Researcher: The target is a DUF4160 domain-containing protein from Paracoccaceae: MEVLGIDMTREAYRVSTPVQGVDVLGYVPEGLVMEMLGLNRRPGHGEVYAWLEKHLTAVEAAMTKRYTGGVPKSPFDRITLAEEA

The starting nanobody, numbered sequentially along its chain, is: QVQLVESGGGLVQPGGSLRLSCAASGFAISENLMSWVRQAPGEGFEWVSSIFGRITIHDGDSAKGRFTTSRDDAKNTLYLQMSNLQPEDTGVYYCATMSDFGPYFSFSSWGQGTQVTVSS

Computed backbone of the complex, before any changes:
Amino acid sequence: MEVLGIDMTREAYRVSTPVQGVDVLGYVPEGLVMEMLGLNRRPGHGEVYAWLEKHLTAVEAAMTKRYTGGVPKSPFDRITLAEEA
Amino acid sequence: QVQLVESGGGLVQPGGSLRLSCAASGFAISENLMSWVRQAPGEGFEWVSSIFGRITIHDGDSAKGRFTTSRDDAKNTLYLQMSNLQPEDTGVYYCATMSDFGPYFSFSSWGQGTQVTVSS
């Protein structure tokens, strides 16, 4: 998985992972990470990277589910894909 | 002792490719946040990319699609594959280990750097 920076307007980390040979772009909300870590503040970049590593299989499964037209299980249903132009 | 040794730099034409290597000793790169950082002549340091576990981190706009960061845990070596190089990519490339996951990056060890020159 590649982390491509933060989208400040969406308050989400931009991520990319290959799905069926295509690089799929998605958003991981800061709010999802914050709530799962039990924080009362915004997570730092390192905290997000550690969270992503810990939950990588679930995040990639959620992106794959979205890519194939399904809805991931909560709370990973908060992960969305970037719209194709 | 912690040691990082960069290699693989050189002179290339615009559009060319290079693969940089960083041989690490004294610690396991697989257990650390590892970064590539560059410095153009007369400029400050610019973060290029990082890797932590299975996560690669980079600025999607400045080096998008041209640079790939990887590592070989058996060789304890970090790699930067650079393609379609442009004159603005010229500089000294360093690998660094990062020990802080807070809101600011903090480098604890640096290599000596390897020179990359893209001549127009």

Modeller: All structures and binding effects here are computed, not measured.

Researcher: The first design replaces I with F at binder position 57 in CDR2, which rests against target V3 and Y49. How does that alter the interaction?

Modeller: The predicted interaction is diminished, with no reliable pose. The ring may be too bulky for this spot between strand and helix.

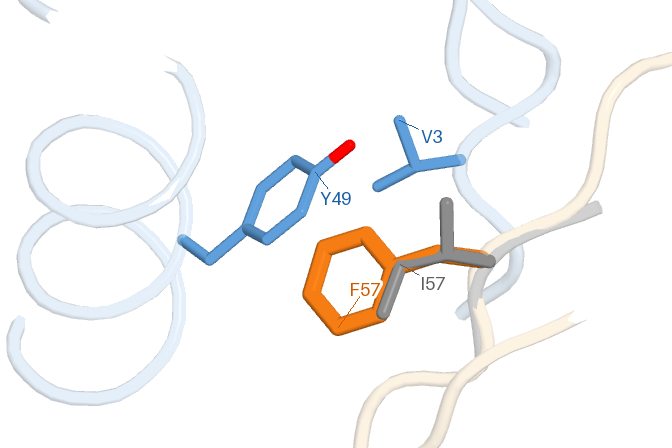
I to F at position 57 beside target V3 and Y49, with the old side chain gray, the new orange and the target blue. Here and below, any dashes link polar atoms that lie close in one sampled model; the discussion ignores those that don't recur across predictions.

Researcher: Take G to E at 53 and P to I at 103, in CDR3. The glycine grazes target E53, the proline target G44 and H45. Is association less stable?

Modeller: Yes, far less in the prediction, which settles on no pose. The two glutamates might repel, but neither replacement is isolated.

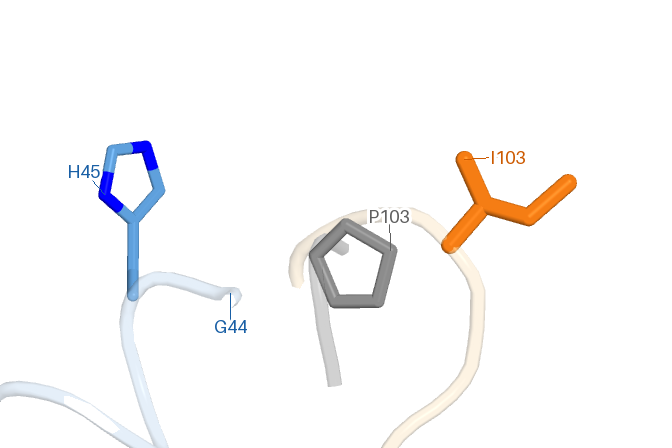
P to I at 103, overlaid on the earlier pose, near target G44 and H45.

Researcher: Would I to K at 55 with I to R at 57 outcompete the working design? Binder I55 contacts target M1, L52, E53 and L56, and I57 meets V3 and Y49.

Modeller: No, it is expected to lose badly, and its placement is uncertain. Charges probably suit this largely hydrophobic patch poorly.

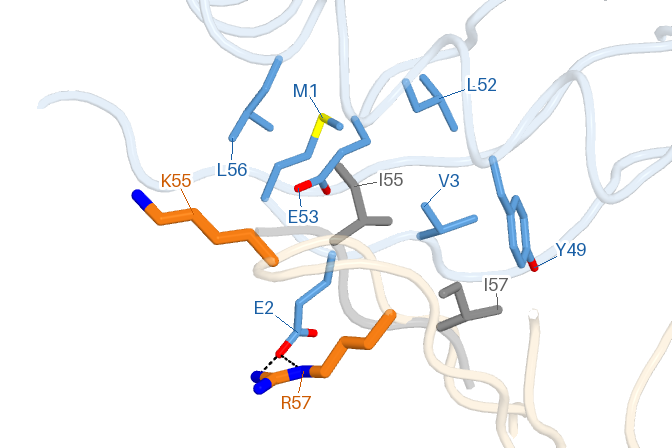
I to K at 55 and I to R at 57, near target M1, V3, Y49 and L52.

Researcher: Consider H to P at 58 and F to L at 101. Binder H58 touches target E2 and L4, hydrogen-bonding to E2 and V3's backbone, while F101 lies on G46. Is the hold stronger?

Modeller: No, predicted binding stays roughly level, so neither is kept. Binder P58 retains only packing against target E2, and L101 meets A50. The contacts don't explain why losing those hydrogen bonds costs so little.

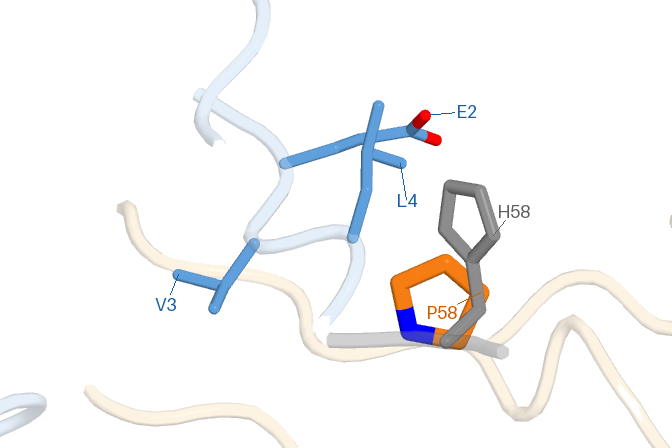
H to P at 58 beside target E2, V3 and L4.

Researcher: Are I to T at 55 and F to R at 101 likely to strengthen binding? The first site touches target M1, L52, E53 and L56, the second G46.

Modeller: No, the model has it much weaker, without a dependable pose. Both trade hydrophobic groups for polar ones, and either could be responsible.

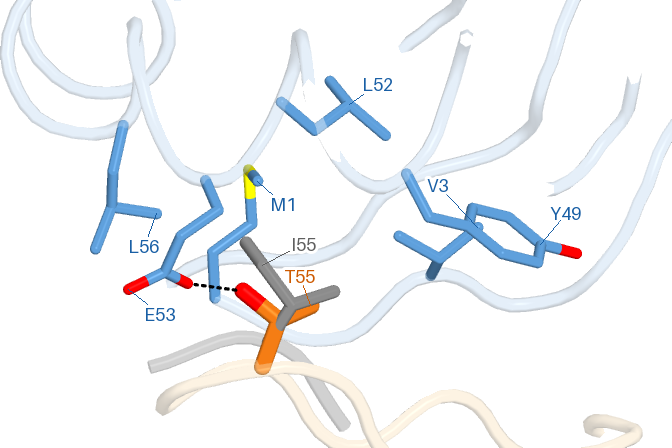
I to T at 55 near target M1, L52, E53 and L56.

Researcher: Can F to L at both 52 and 101 out-bind the working design? Binder F52 leans on target A50 and E53, and F101 on G46.

Modeller: Yes, in the prediction, and this becomes the working design. Binder L52 meets target Y49 and E53, while L101 only brushes G46, E47 and A50. Binder I55 gains target Y49 but loses L52 and E53. Closer packing around Y49 may help, though neither replacement earns sole credit.

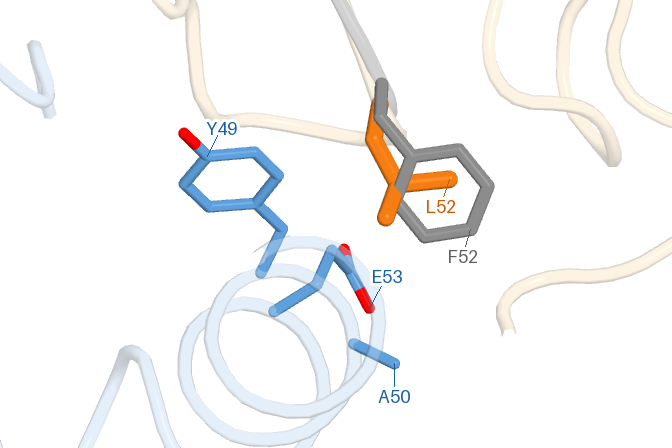
F to L at 52 beside target Y49, A50 and E53.

Researcher: How does L to I at 52, where leucine touches target Y49 and E53, alter the interaction?

Modeller: The modelled interaction is greatly diminished. Isoleucine scarcely reaches either, and binder I55 slips from target Y49 back to L52 and E53. Branching next to the backbone probably fits poorly here.

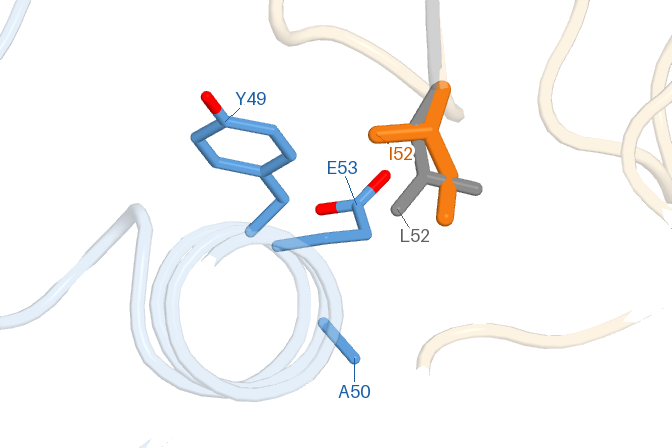
L to I at 52 beside target Y49, A50 and E53.

Researcher: Binder R54 forms a salt bridge and hydrogen bonds with target E53, pairs backbones with M1 and touches L56. Does R to S at 54 destabilize association?

Modeller: Yes, severely in the prediction, with no trustworthy pose. Serine lacks the charge and reach that presumably anchor the loop to the helix.

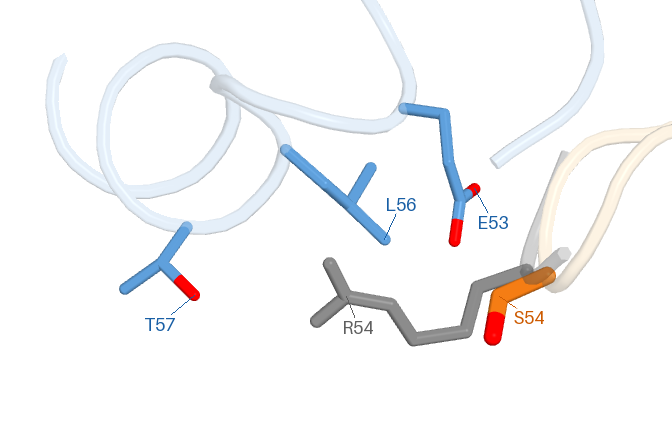
R to S at 54 near target E53, L56 and T57.

Researcher: Would R to V at 54 with T to Y at 56 outcompete the working design? Besides the arginine's bridge to target E53, binder T56 bonds through its backbone to M1 and V3.

Modeller: No, it is predicted to lose heavily, and no clear pose emerges. Losing arginine could suffice, so tyrosine's effect remains unknown.

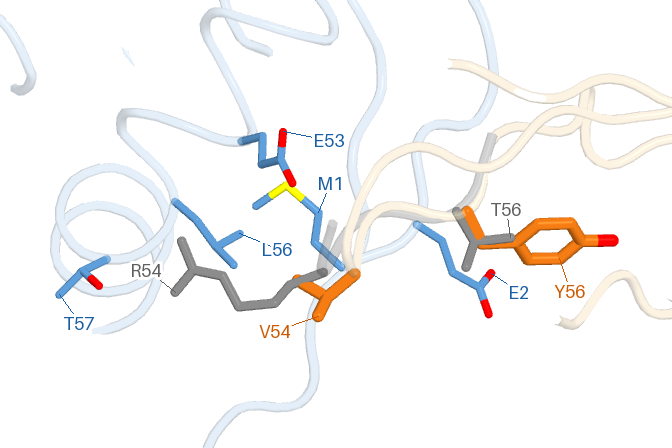
R to V at 54 and T to Y at 56 near target M1, E2 and E53.

Researcher: Do L to Y at 52 and I to L at 55 strengthen the hold? Binder L52 touches target Y49 and E53, and I55 touches M1, Y49 and L56.

Modeller: Yes, computed binding strengthens, and both carry forward. Binder Y52 keeps the same partners, while L55 gives up target L56 and adds V3, L52 and E53. Leucine may fill the space between strand and helix better, but tyrosine could also contribute.

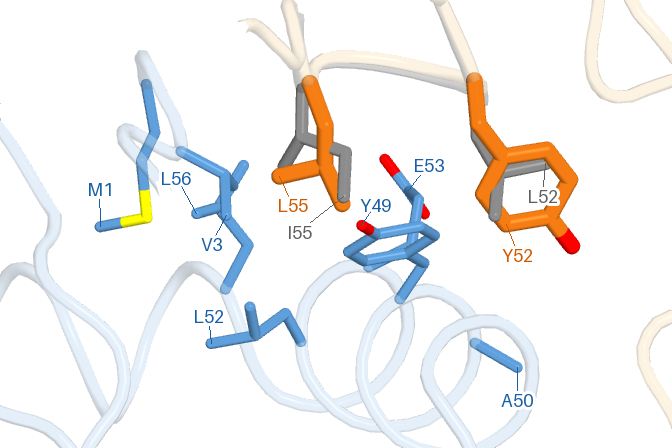
L to Y at 52 and I to L at 55 among target M1, V3, Y49, L52 and E53.

Researcher: Are R to N at 54 and L to N at 55 likely to strengthen binding? The arginine bridges to target E53, and the leucine contacts M1, V3, Y49, L52 and E53.

Modeller: No, predicted binding weakens sharply, leaving the pose unresolved. Short polar amides probably supply neither the charge pairing nor the hydrophobic packing.

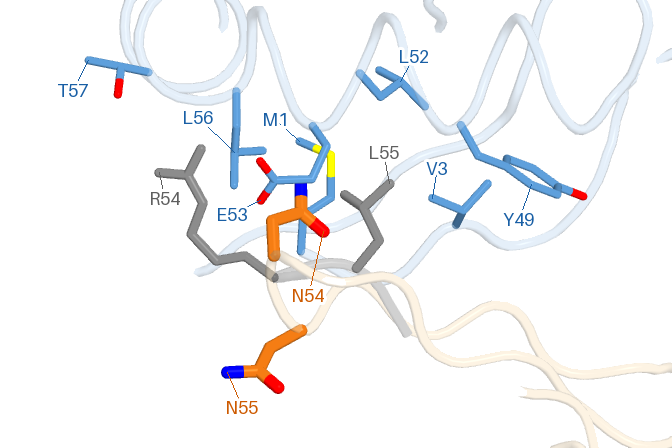
R to N at 54 and L to N at 55, overlaid on the earlier pose, near target M1, L52 and E53.

Researcher: Can L to R at 55 alone, where leucine nestles among target M1, V3, Y49, L52 and E53, out-bind the working design?

Modeller: No, it falls far short in the model and finds no convincing pose. Even with target E53 nearby, burying a charge here is probably costly.

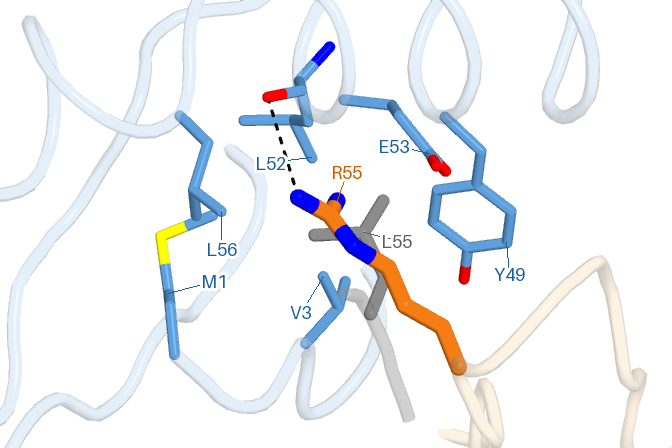
L to R at 55 among target M1, V3, Y49, L52 and E53.

Researcher: How does I to D at 57, the residue against target V3 and Y49, alter the interaction?

Modeller: The predicted interaction is greatly diminished, with no settled placement. Together with the phenylalanine result, this suggests the site needs both hydrophobicity and moderate size.

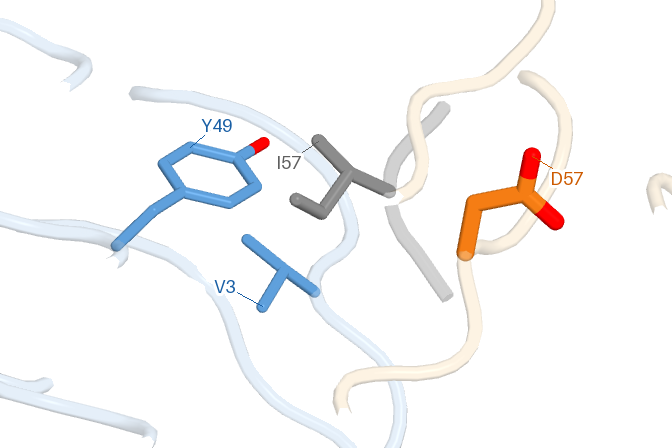
I to D at 57 beside target V3 and Y49.

Researcher: Binder N32, in CDR1, has no lasting target contact. Does N to R at 32 make association less stable?

Modeller: No, predicted association becomes more stable, and it joins the working design. Arginine has no lasting contact either, so contacts don't explain the gain. Attraction to the acidic target is one possibility.

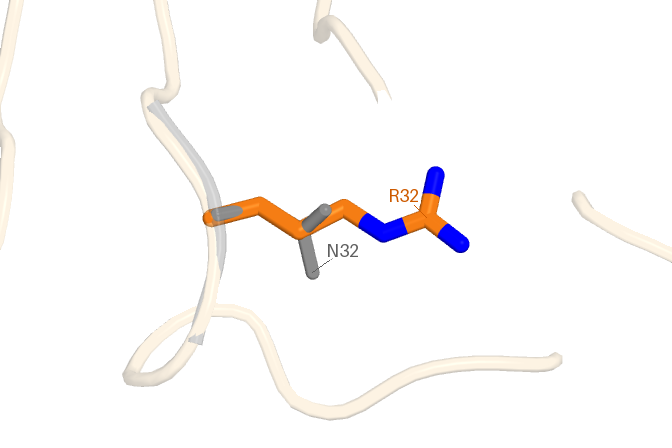
N to R at 32, with no target residue close enough to draw.

Researcher: Would A to T at 28, another CDR1 site without regular target contact, outcompete the working design?

Modeller: Plausibly not; the predictions look evenly matched, so alanine stays. Threonine also remains off the interface, which may be why it matters little.

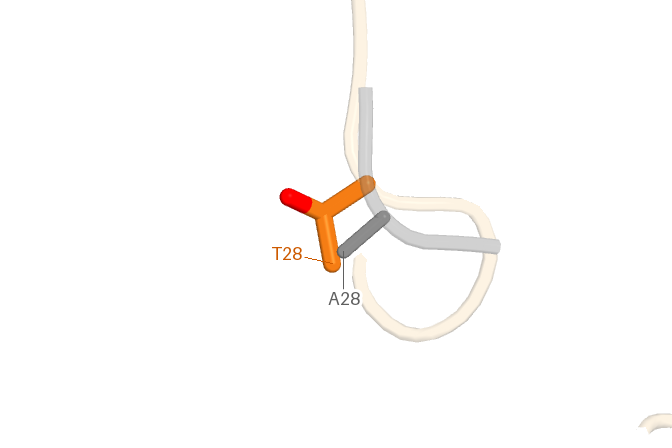
A to T at 28, with no target residue within drawing range.

Researcher: Do L to P at 55 and I to V at 57 strengthen the hold? Both original residues touch target V3 and Y49, and the leucine also reaches M1, L52 and E53.

Modeller: No, modelled binding gets much weaker, with no credible pose. Both shrink the hydrophobic surface, and proline may distort the backbone, so valine can't be judged separately.

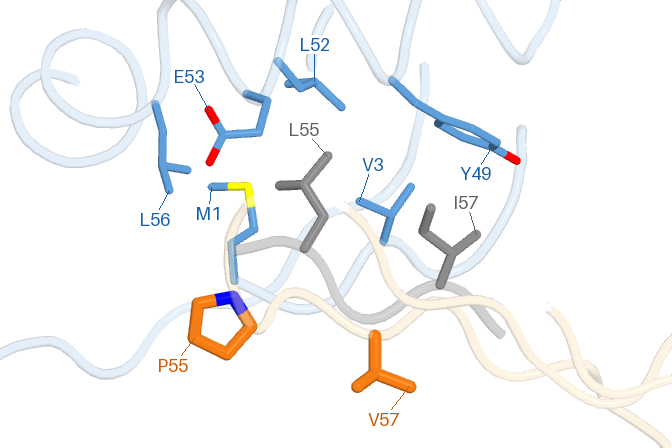
L to P at 55 and I to V at 57, overlaid on the earlier pose, near target V3, Y49 and L52.

Researcher: Binder Y104, in CDR3, makes no persistent target contact. Is Y to P at 104 likely to strengthen binding?

Modeller: Yes, according to the prediction, and it is kept. Proline makes no persistent contact itself, but neighbouring F105 gains target H45 and G46. It may shape the loop to bring that ring against the helix.

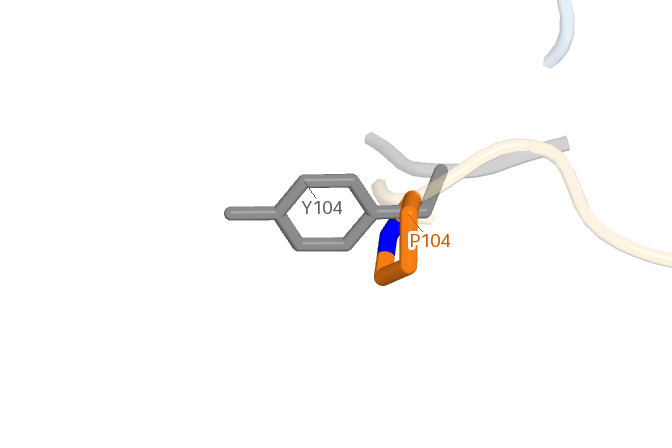
Y to P at 104, with no target residue near enough to show.

Researcher: Which design is best overall?

Modeller: That one, with a confidently modelled interface and predicted binding far better than the start. It carries R32, Y52, L55, L101 and P104: QVQLVESGGGLVQPGGSLRLSCAASGFAISERLMSWVRQAPGEGFEWVSSIYGRLTIHDGDSAKGRFTTSRDDAKNTLYLQMSNLQPEDTGVYYCATMSDLGPPFSFSSWGQGTQVTVSS

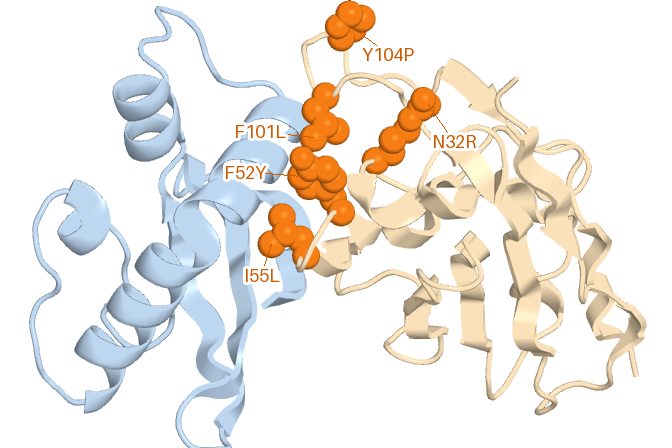
The final complex, target pale blue and binder pale orange, with changed side chains as orange spheres.

Researcher: What does this target want from a binder?

Modeller: The predictions favor a CDR2 whose backbone at 54, 56 and 58 pairs with the target's first strand, although the bond at 58 appears dispensable. They favor arginine at 54 for target E53, and medium-sized aliphatic side chains at 55 and 57, here leucine and isoleucine, against target V3 and Y49. Binder Y52, L33 and F105 also gather around Y49, while L101 and P103 meet the same helix. Arginine at 32 and proline at 104 seem to help indirectly.

They disfavor shortening binder R54, putting charge at 55 or 57, phenylalanine at 57 and isoleucine at 52.